# Designing a minibinder against a response regulatory domain

An aspartate stands out at the start of a helix in the target, a response regulatory domain-containing protein from Desulfobacterales. It places a negative charge right beside a stretch of leucines, so a binder meets polar and greasy surfaces within a single helical turn.

Target sequence: MKKVLVVDDDPDITLLVKTKLEKTGRYTVIFTNAGADTLRLAGSEKPDLILCDIDMPDKFGGDVARELGEDEDTRDIPVLFFSSLVSPGDIRDGMVGGRQMVSKSSAPEELIQRIDGMLA

Starting binder, 83 residues: SISPRDLFEELKDTVLEIIKDYPDLIEQFTKNFKGVERALDEKDTKEFLEIMHKIISDIAFFDPDSEDLKEVGEKFEVMARSQ

Predicted structure:
């Protein structure tokens, strides 16, 4: 069973995503509503994937990704961005600006398929 | 035409049936329902539309196959356009 860390300042989103992912029977989910906690939790919990929002009021998701990539204990953990700021039409081959990304307006099956694919 | 309060009660009933087995979701979305009730009591149409839209979008992500939610969403779009 794979462990996913969900990082999003919206507690509705973290609970909905956790519930949906755990219902598959393939994932255990931990979450935080504070972007600033991500590096610490990634190091202590050692998740297999981090699902991260871009627009968090305490810390921008790009800064979170940079900090994860600079730390030897977390740099190999794949990061998938989960954003309301891009439409599905703006995403090319699962990417925007060199980042793995899924739109929050996509169907939940797309999110699950992307996580499955990144962890295969 | 459906009143804002009647549509909210329909949405609330629909959401609670969808999330009935998930106490943490019930607790979390009860906060959102209270936000809608306050917006209705204060006649804050902008806040009402924003919170209703958010609830509908979040639950549509969680249960995209609910016909009852789709119907509420269609009624909401009609009502929102008439505001």
């Amino acid at each position: 069973m794979k462990k996913v860390l969900v990082v999003d300042d919206d507690p509705d989103i973290t609970l909905l995503v956790k519930t949906k992912l755990e219902k598959t029977g393939r994932y255990t989910v931990i979450f935080t509503n504070a972007g600033a906690d991500t590096l610490r939790l990634a190091g202590s919990e050692k998740p297999d994937l981090i699902l991260c929002d871009i627009d968090m009021p305490d810390k921008f998701g790009g800064d979170v990704a940079r900090e994860l990539g600079e730390d030897e204990d977390t740099r190999d953990i794949p990061v998938l961005f989960f954003s309301s700021l891009v439409s599905p039409g703006d995403i090319r081959d699962g990417m925007v600006g060199g980042r793995q990304m899924v739109s929050k307006s996509s169907a939940p099956e797309e999110l699950i398929q992307r996580i499955d694919g990144m962890l295969a | 035409s459906i009143s804002p309060r009647d549509l909210f009660e329909e949405l609330k009933d629909t959401v609670l049936e969808i999330i009935k087995d998930y106490p943490d979701l019930i607790e979390q979305f009860t906060k959102n329902f209270k936000g809608v009730e306050r917006a209705l009591d204060e006649k804050d149409t902008k806040e009402f539309l924003e919170i209703m839209h958010k609830i509908i979008s979040d639950i549509a992500f969680f249960d995209p196959d609910s016909e009852d939610l789709k119907e509420v969403g269609e009624k909401f779009e009609v009502m929102a356009r008439s505001q």

That aspartate is target D12, and the binder approaches its helix mainly with helices 2 and 3. Each mutant is compared with the baseline, the best design so far, which at first is the starting binder. Nothing here is measured in the laboratory: structures and binding effects alike are computed.

## 1. Q28H

Binder Q28, in helix 2, hydrogen-bonds to target D12 and rests against D12 and L15. True or false: Q28H is predicted to weaken binding?

Prediction: True, by a wide margin. The mutant has no reliable modelled placement, so its contacts are unknown. Histidine's rigid ring may be unable to reproduce glutamine's hydrogen-bond geometry.

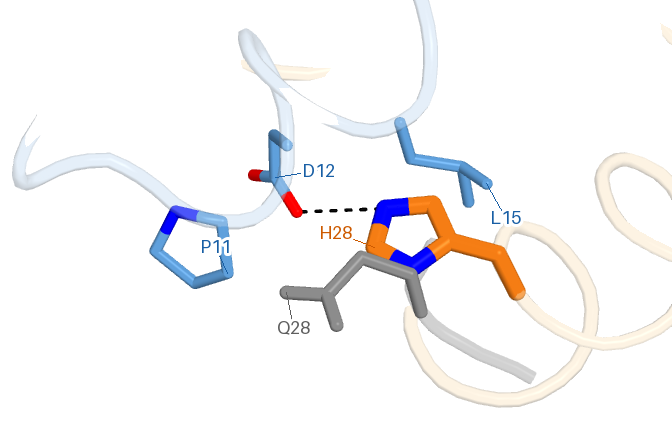
Q28H near target P11, D12 and L15, with the old side chain in gray, the new one in orange and target residues in blue. In every panel, a dashed line is a polar contact in that particular model; some don't hold up in repeat predictions, and the text doesn't count them.

## 2. N32R

One turn along, binder N32 also hydrogen-bonds to target D12. Would you expect N32R to keep, gain or lose binding?

Prediction: It is likely to lose a great deal, and its position on the target is uncertain. Arginine complements aspartate in charge, but may be too long for a gap that asparagine already spans.

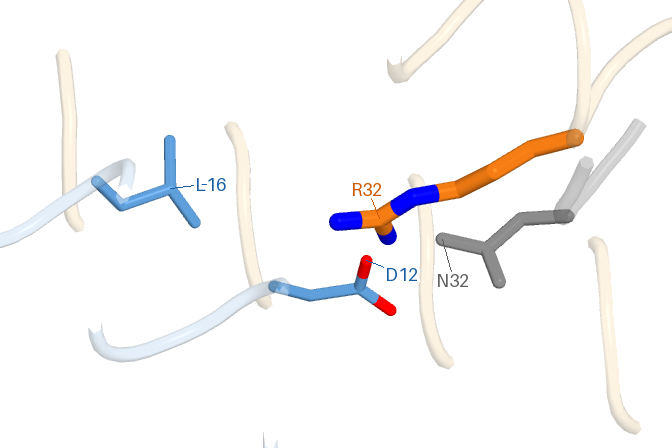
N32R beside target D12 and L16.

## 3. Q28L

Q28L puts a hydrocarbon where the binder's glutamine meets target D12 and L15. A colleague expects poorer binding than the baseline's. Do you agree?

Prediction: Your colleague's view holds, with much poorer binding and no trustworthy arrangement of the pair. Leucine might suit target L15, but offers D12 no hydrogen bond, a plausible cost.

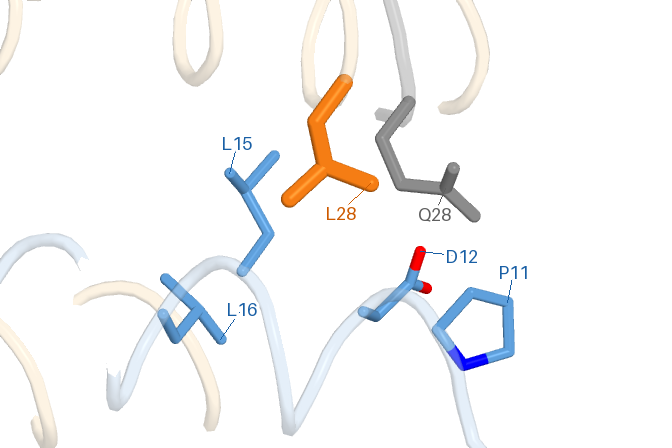
Q28L with target P11, D12, L15 and L16.

## 4. F62V

Binder F62, in helix 3, lies against target L16 and T19 and makes a backbone hydrogen bond to K20. What binding outcome do you expect for F62V?

Prediction: Likely impaired relative to the baseline. Valine retains the backbone bond but loses the packing, probably because it is too short. Elsewhere, binder Q28 loses its bond to target D12 and its contact with L15, while binder Y22 trades its hydrogen bond to target K23 for packing. Binder K54 and F61 gain packing against target D12 and L16, respectively.

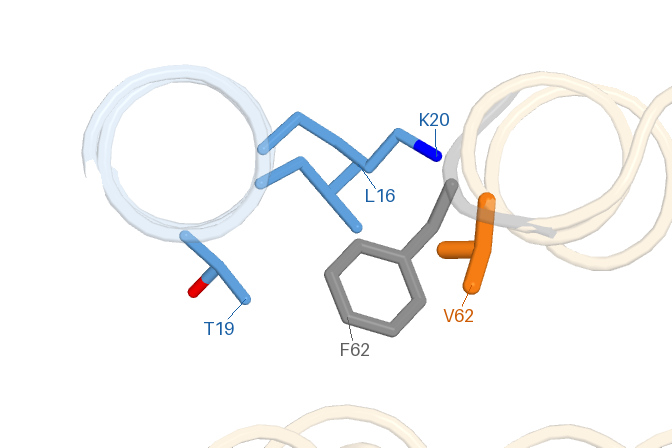
F62V facing target L16, T19 and K20.

## 5. Q28I

Q28I replaces the binder glutamine touching target D12 and L15 with a branched, nonpolar residue. How should predicted binding change?

Prediction: It erodes sharply, leaving no dependable model of the complex. As with histidine and leucine, losing an amide well placed for target D12 may be responsible.

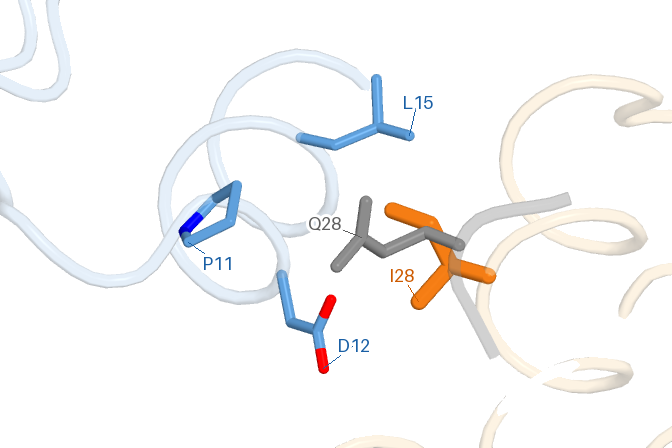
Q28I alongside target P11, D12 and L15.

## 6. D58M

Binder D58, in helix 3, touches target L16 and sits near the like charges of target D10 and D12. True or false: D58M is expected to make a weaker binder?

Prediction: True, far weaker, although removing repulsion sounds helpful. There are no reliable new contacts to explain this. One possibility is that the aspartate helps position binder K54, a turn away.

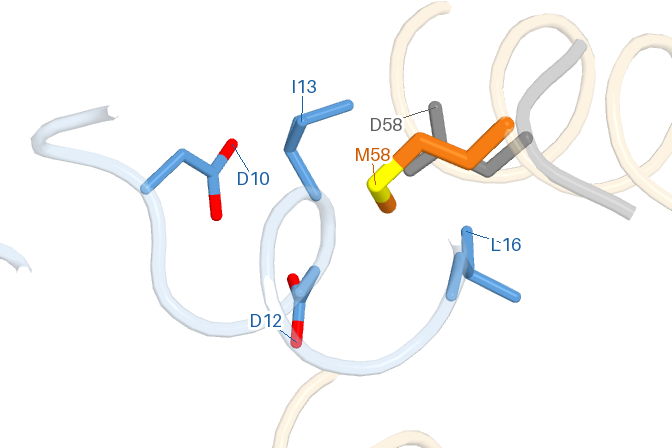
D58M among target D10, D12, I13 and L16.

## 7. F29K

The ring of binder F29, in helix 2, leans on target D12 and L16. Is F29K expected to keep, gain or lose binding?

Prediction: A large loss is likely, and the binder finds no convincing placement. Lysine could in principle pair with target D12, but is probably a poor substitute for a hydrophobic ring beside L16.

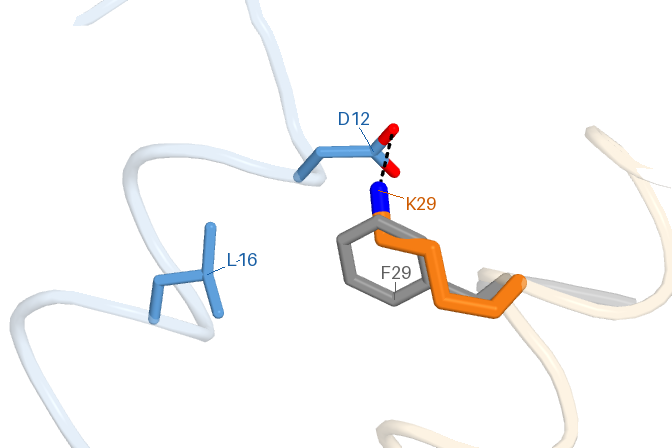
F29K next to target D12 and L16.

## 8. L25Y

Binder L25, in helix 2, nestles among target L15, L16 and T19. Your colleague predicts that L25Y binds more poorly. What is your opinion?

Prediction: Much more poorly, as your colleague suspects. How the mutant would sit is unresolved, but tyrosine may be too bulky for the space leucine fills.

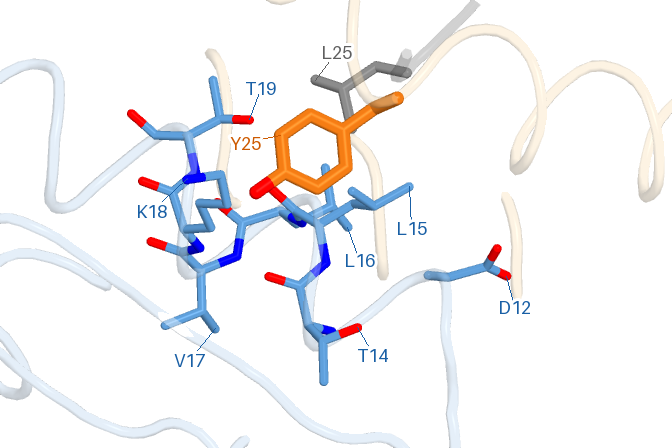
L25Y laid onto the earlier design's pose, with target residues including L15, L16 and T19.

## 9. F62W

F62W enlarges the binder ring that covers target L16 and T19. How do you expect it to compare with the baseline?

Prediction: Binding is likely impaired, and the new contacts cannot be assigned with confidence. Since smaller valine also falls short, the position seems to need a particular shape.

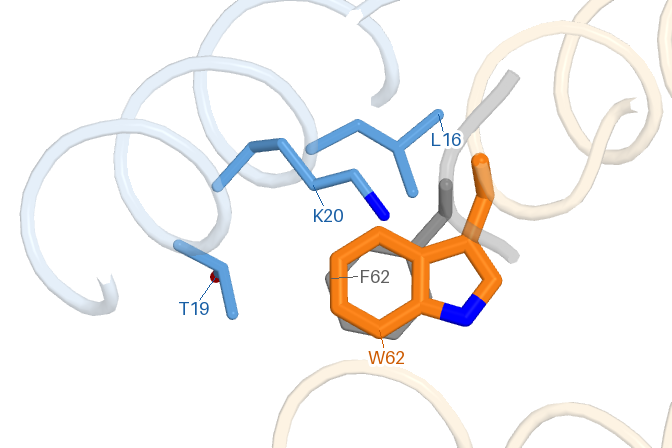
F62W with target L16, T19 and K20.

## 10. K54N

Binder K54, in helix 3, forms salt bridges with target D10 and D12. Briefly, what does K54N do to computed binding?

Prediction: It erodes binding severely, and no clear bound arrangement emerges. Short, neutral asparagine cannot form salt bridges, which probably accounts for the loss.

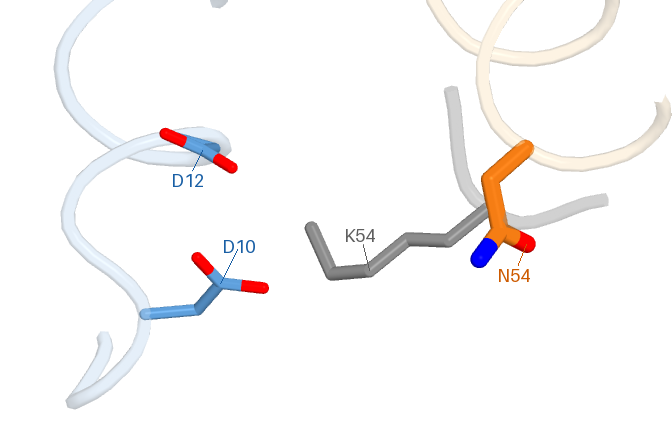
K54N opposite target D10 and D12.

## 11. K54Y

K54Y swaps the same binder lysine, paired with target D10 and D12, for an aromatic residue. True or false: predicted binding weakens?

Prediction: True, and greatly, with the binder's placement left in doubt. Tyrosine has more reach than asparagine and can donate a hydrogen bond, but apparently neither replaces the lysine's charged tip.

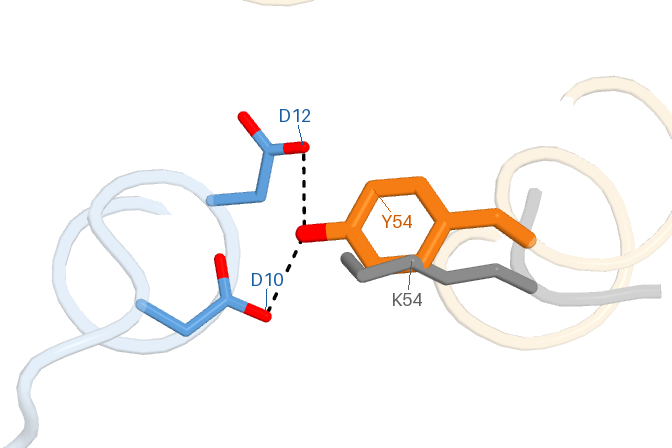
K54Y near target D10 and D12.

## 12. F62I

F62I keeps a hydrophobic side chain where the binder's phenylalanine meets target L16 and T19. Should we expect binding to be kept, gained or lost?

Prediction: Some is likely lost. Isoleucine holds target L16 and the backbone bond to K20 but misses T19, suggesting incomplete coverage. Binder Y22 and Q28 lose their hydrogen bonds, and binder F29 leaves target D12. Added packing, of binder Y22 against target K23 and binder F61 against target L16 and K20, does not appear to compensate.

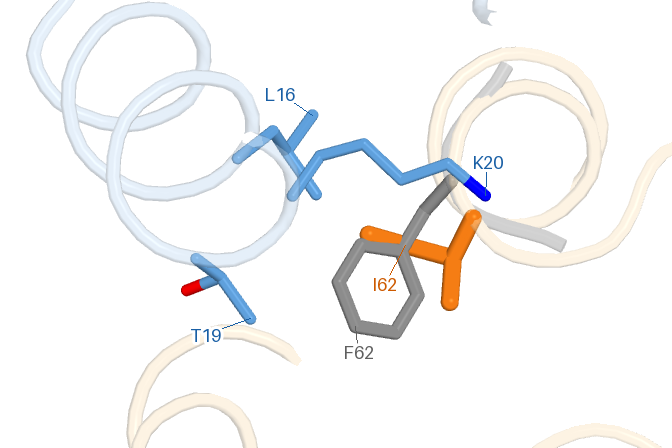
F62I beside target L16, T19 and K20.

## 13. Y22E

Binder Y22, in a loop, touches target T19 and hydrogen-bonds to K23. Your colleague expects Y22E to bind more poorly. Is that so?

Prediction: No, it binds more strongly in the model and becomes the baseline. Glutamate still touches target T19 and now forms a salt bridge with K23. Giving that lysine an opposite charge is the likely benefit.

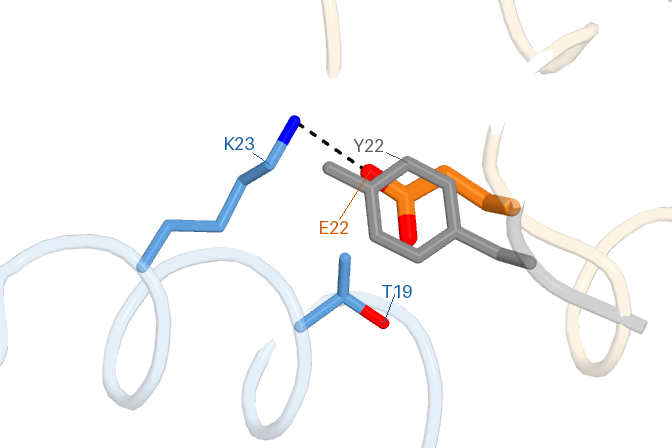
Y22E with target T19 and K23.

## 14. Q28H

With Y22E carried forward, binder Q28 still bonds to target D12 and contacts L15. What outcome do you expect from Q28H on this baseline?

Prediction: Binding is likely much impaired, again without a credible placement. The salt bridge in the loop apparently cannot make up for losing glutamine here.

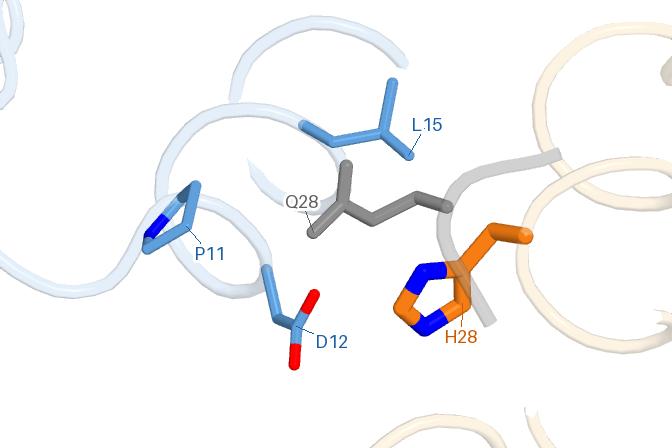
Q28H facing target P11, D12 and L15.

## 15. F62I

In this baseline, binder F62 lies against target L16, T19 and K20, keeping its backbone bond to K20. In short, how does F62I change predicted binding now?

Prediction: It erodes binding heavily, a steeper drop than the same substitution causes in the starting binder. Lost ring packing probably contributes, but the modelled complex is too uncertain to explain the difference.

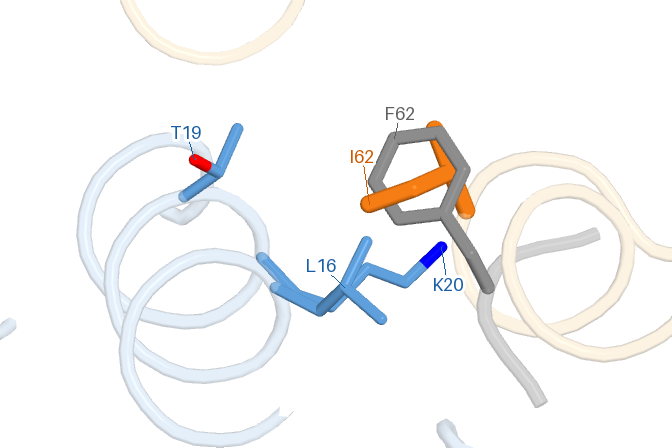
F62I near target L16, T19 and K20.

## 16. F29H

F29H places a smaller, more polar ring where the binder contacts target D12 and L16. True or false: the mutant is predicted to bind more weakly?

Prediction: True, far more weakly. Histidine keeps the contact with target L16 but loses D12. Together with F29K, this suggests that the position needs a full hydrophobic ring.

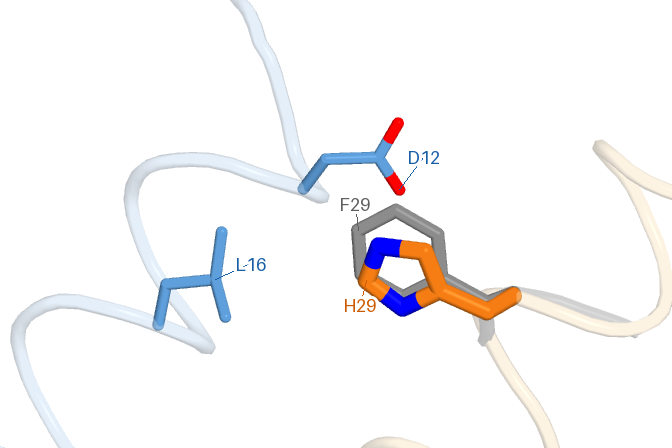
F29H alongside target D12 and L16.

## 17. K54R

K54R preserves the binder's positive charge opposite its salt-bridge partners, target D10 and D12. Do you expect it to keep, gain or lose binding?

Prediction: It is likely to lose substantially. Arginine pairs with target D12 but no longer with D10. Charge alone seems insufficient, and lysine's compact tip may fit between the aspartates as none of the replacements does.

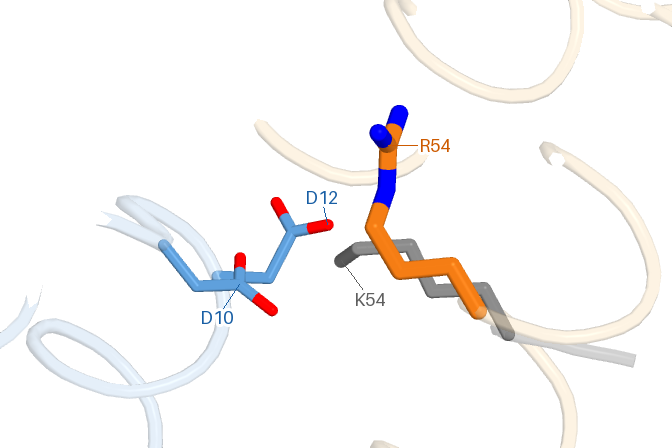
K54R with target D10 and D12.

## 18. F61W

Binder F61, in helix 3, reaches target V17, F82 and P108. Your colleague expects poorer binding from F61W. Would you agree?

Prediction: The model says otherwise, with much stronger binding, and F61W joins Y22E in the baseline. Tryptophan keeps those contacts, adds target L16, K20 and L111, and hydrogen-bonds to the backbone of target S106. Its larger ring probably fills the pocket better while supplying an NH donor that phenylalanine lacks. Binder D24 meanwhile loses contact with target L15.

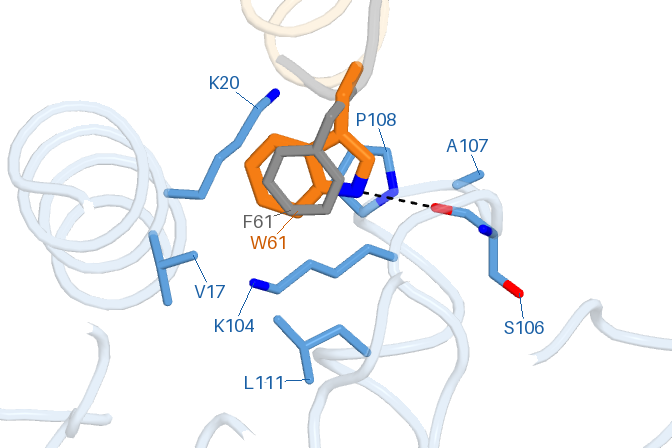
F61W among target residues including V17, K20, S106, P108 and L111.

## 19. F62N

Next to the new tryptophan, binder F62 still covers target L16, T19 and K20. What is the expected outcome of F62N?

Prediction: Binding is likely far below the baseline's. Asparagine retains target L16 and the backbone bond to K20, but no longer packs against T19 or K20. Like the other replacements here, it seems unable to match phenylalanine's fit.

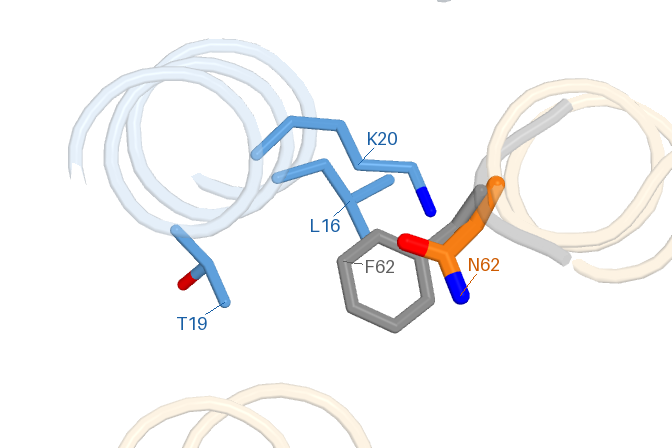
F62N opposite target L16, T19 and K20.

## The resulting design

The best design carries Y22E/F61W. It is predicted to bind far better than the starting binder, and its interface is modelled with confidence.

Final sequence: SISPRDLFEELKDTVLEIIKDEPDLIEQFTKNFKGVERALDEKDTKEFLEIMHKIISDIAWFDPDSEDLKEVGEKFEVMARSQ

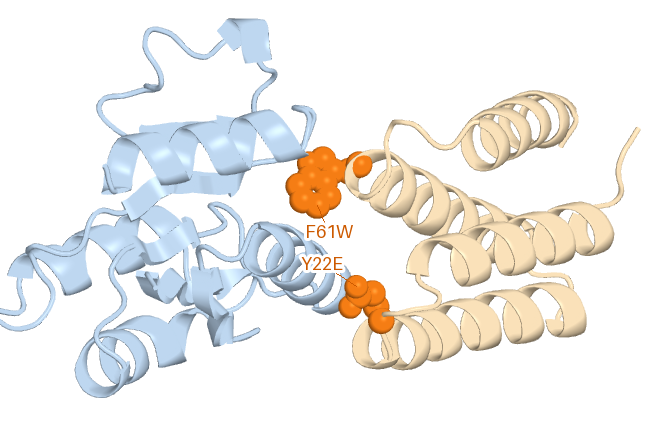
The whole final complex, with the target in pale blue, the binder in pale orange and the Y22E/F61W side chains as orange spheres.

## What this target wants

The predictions favor closely fitted hydrophobic residues along the target helix: leucine at binder position 25 and phenylalanines at 29 and 62, all meeting target L16. At binder position 61 they favor tryptophan, which reaches the pocket around target V17, F82, P108 and L111 and bonds to the S106 backbone.

At either end of this patch, they favor polar partners of suitable length. Binder K54 pairs with target D10 and D12, binder Q28 and N32 offer amides to target D12, and binder E22 pairs with target K23. Binder D58 is preferred to methionine despite its acidic neighbors.

The predictions argue against extra bulk at binder position 25, polar residues at 29, and either smaller or larger side chains at 62. They also discourage disturbing the partners of target D12, even by a swap as conservative as lysine to arginine.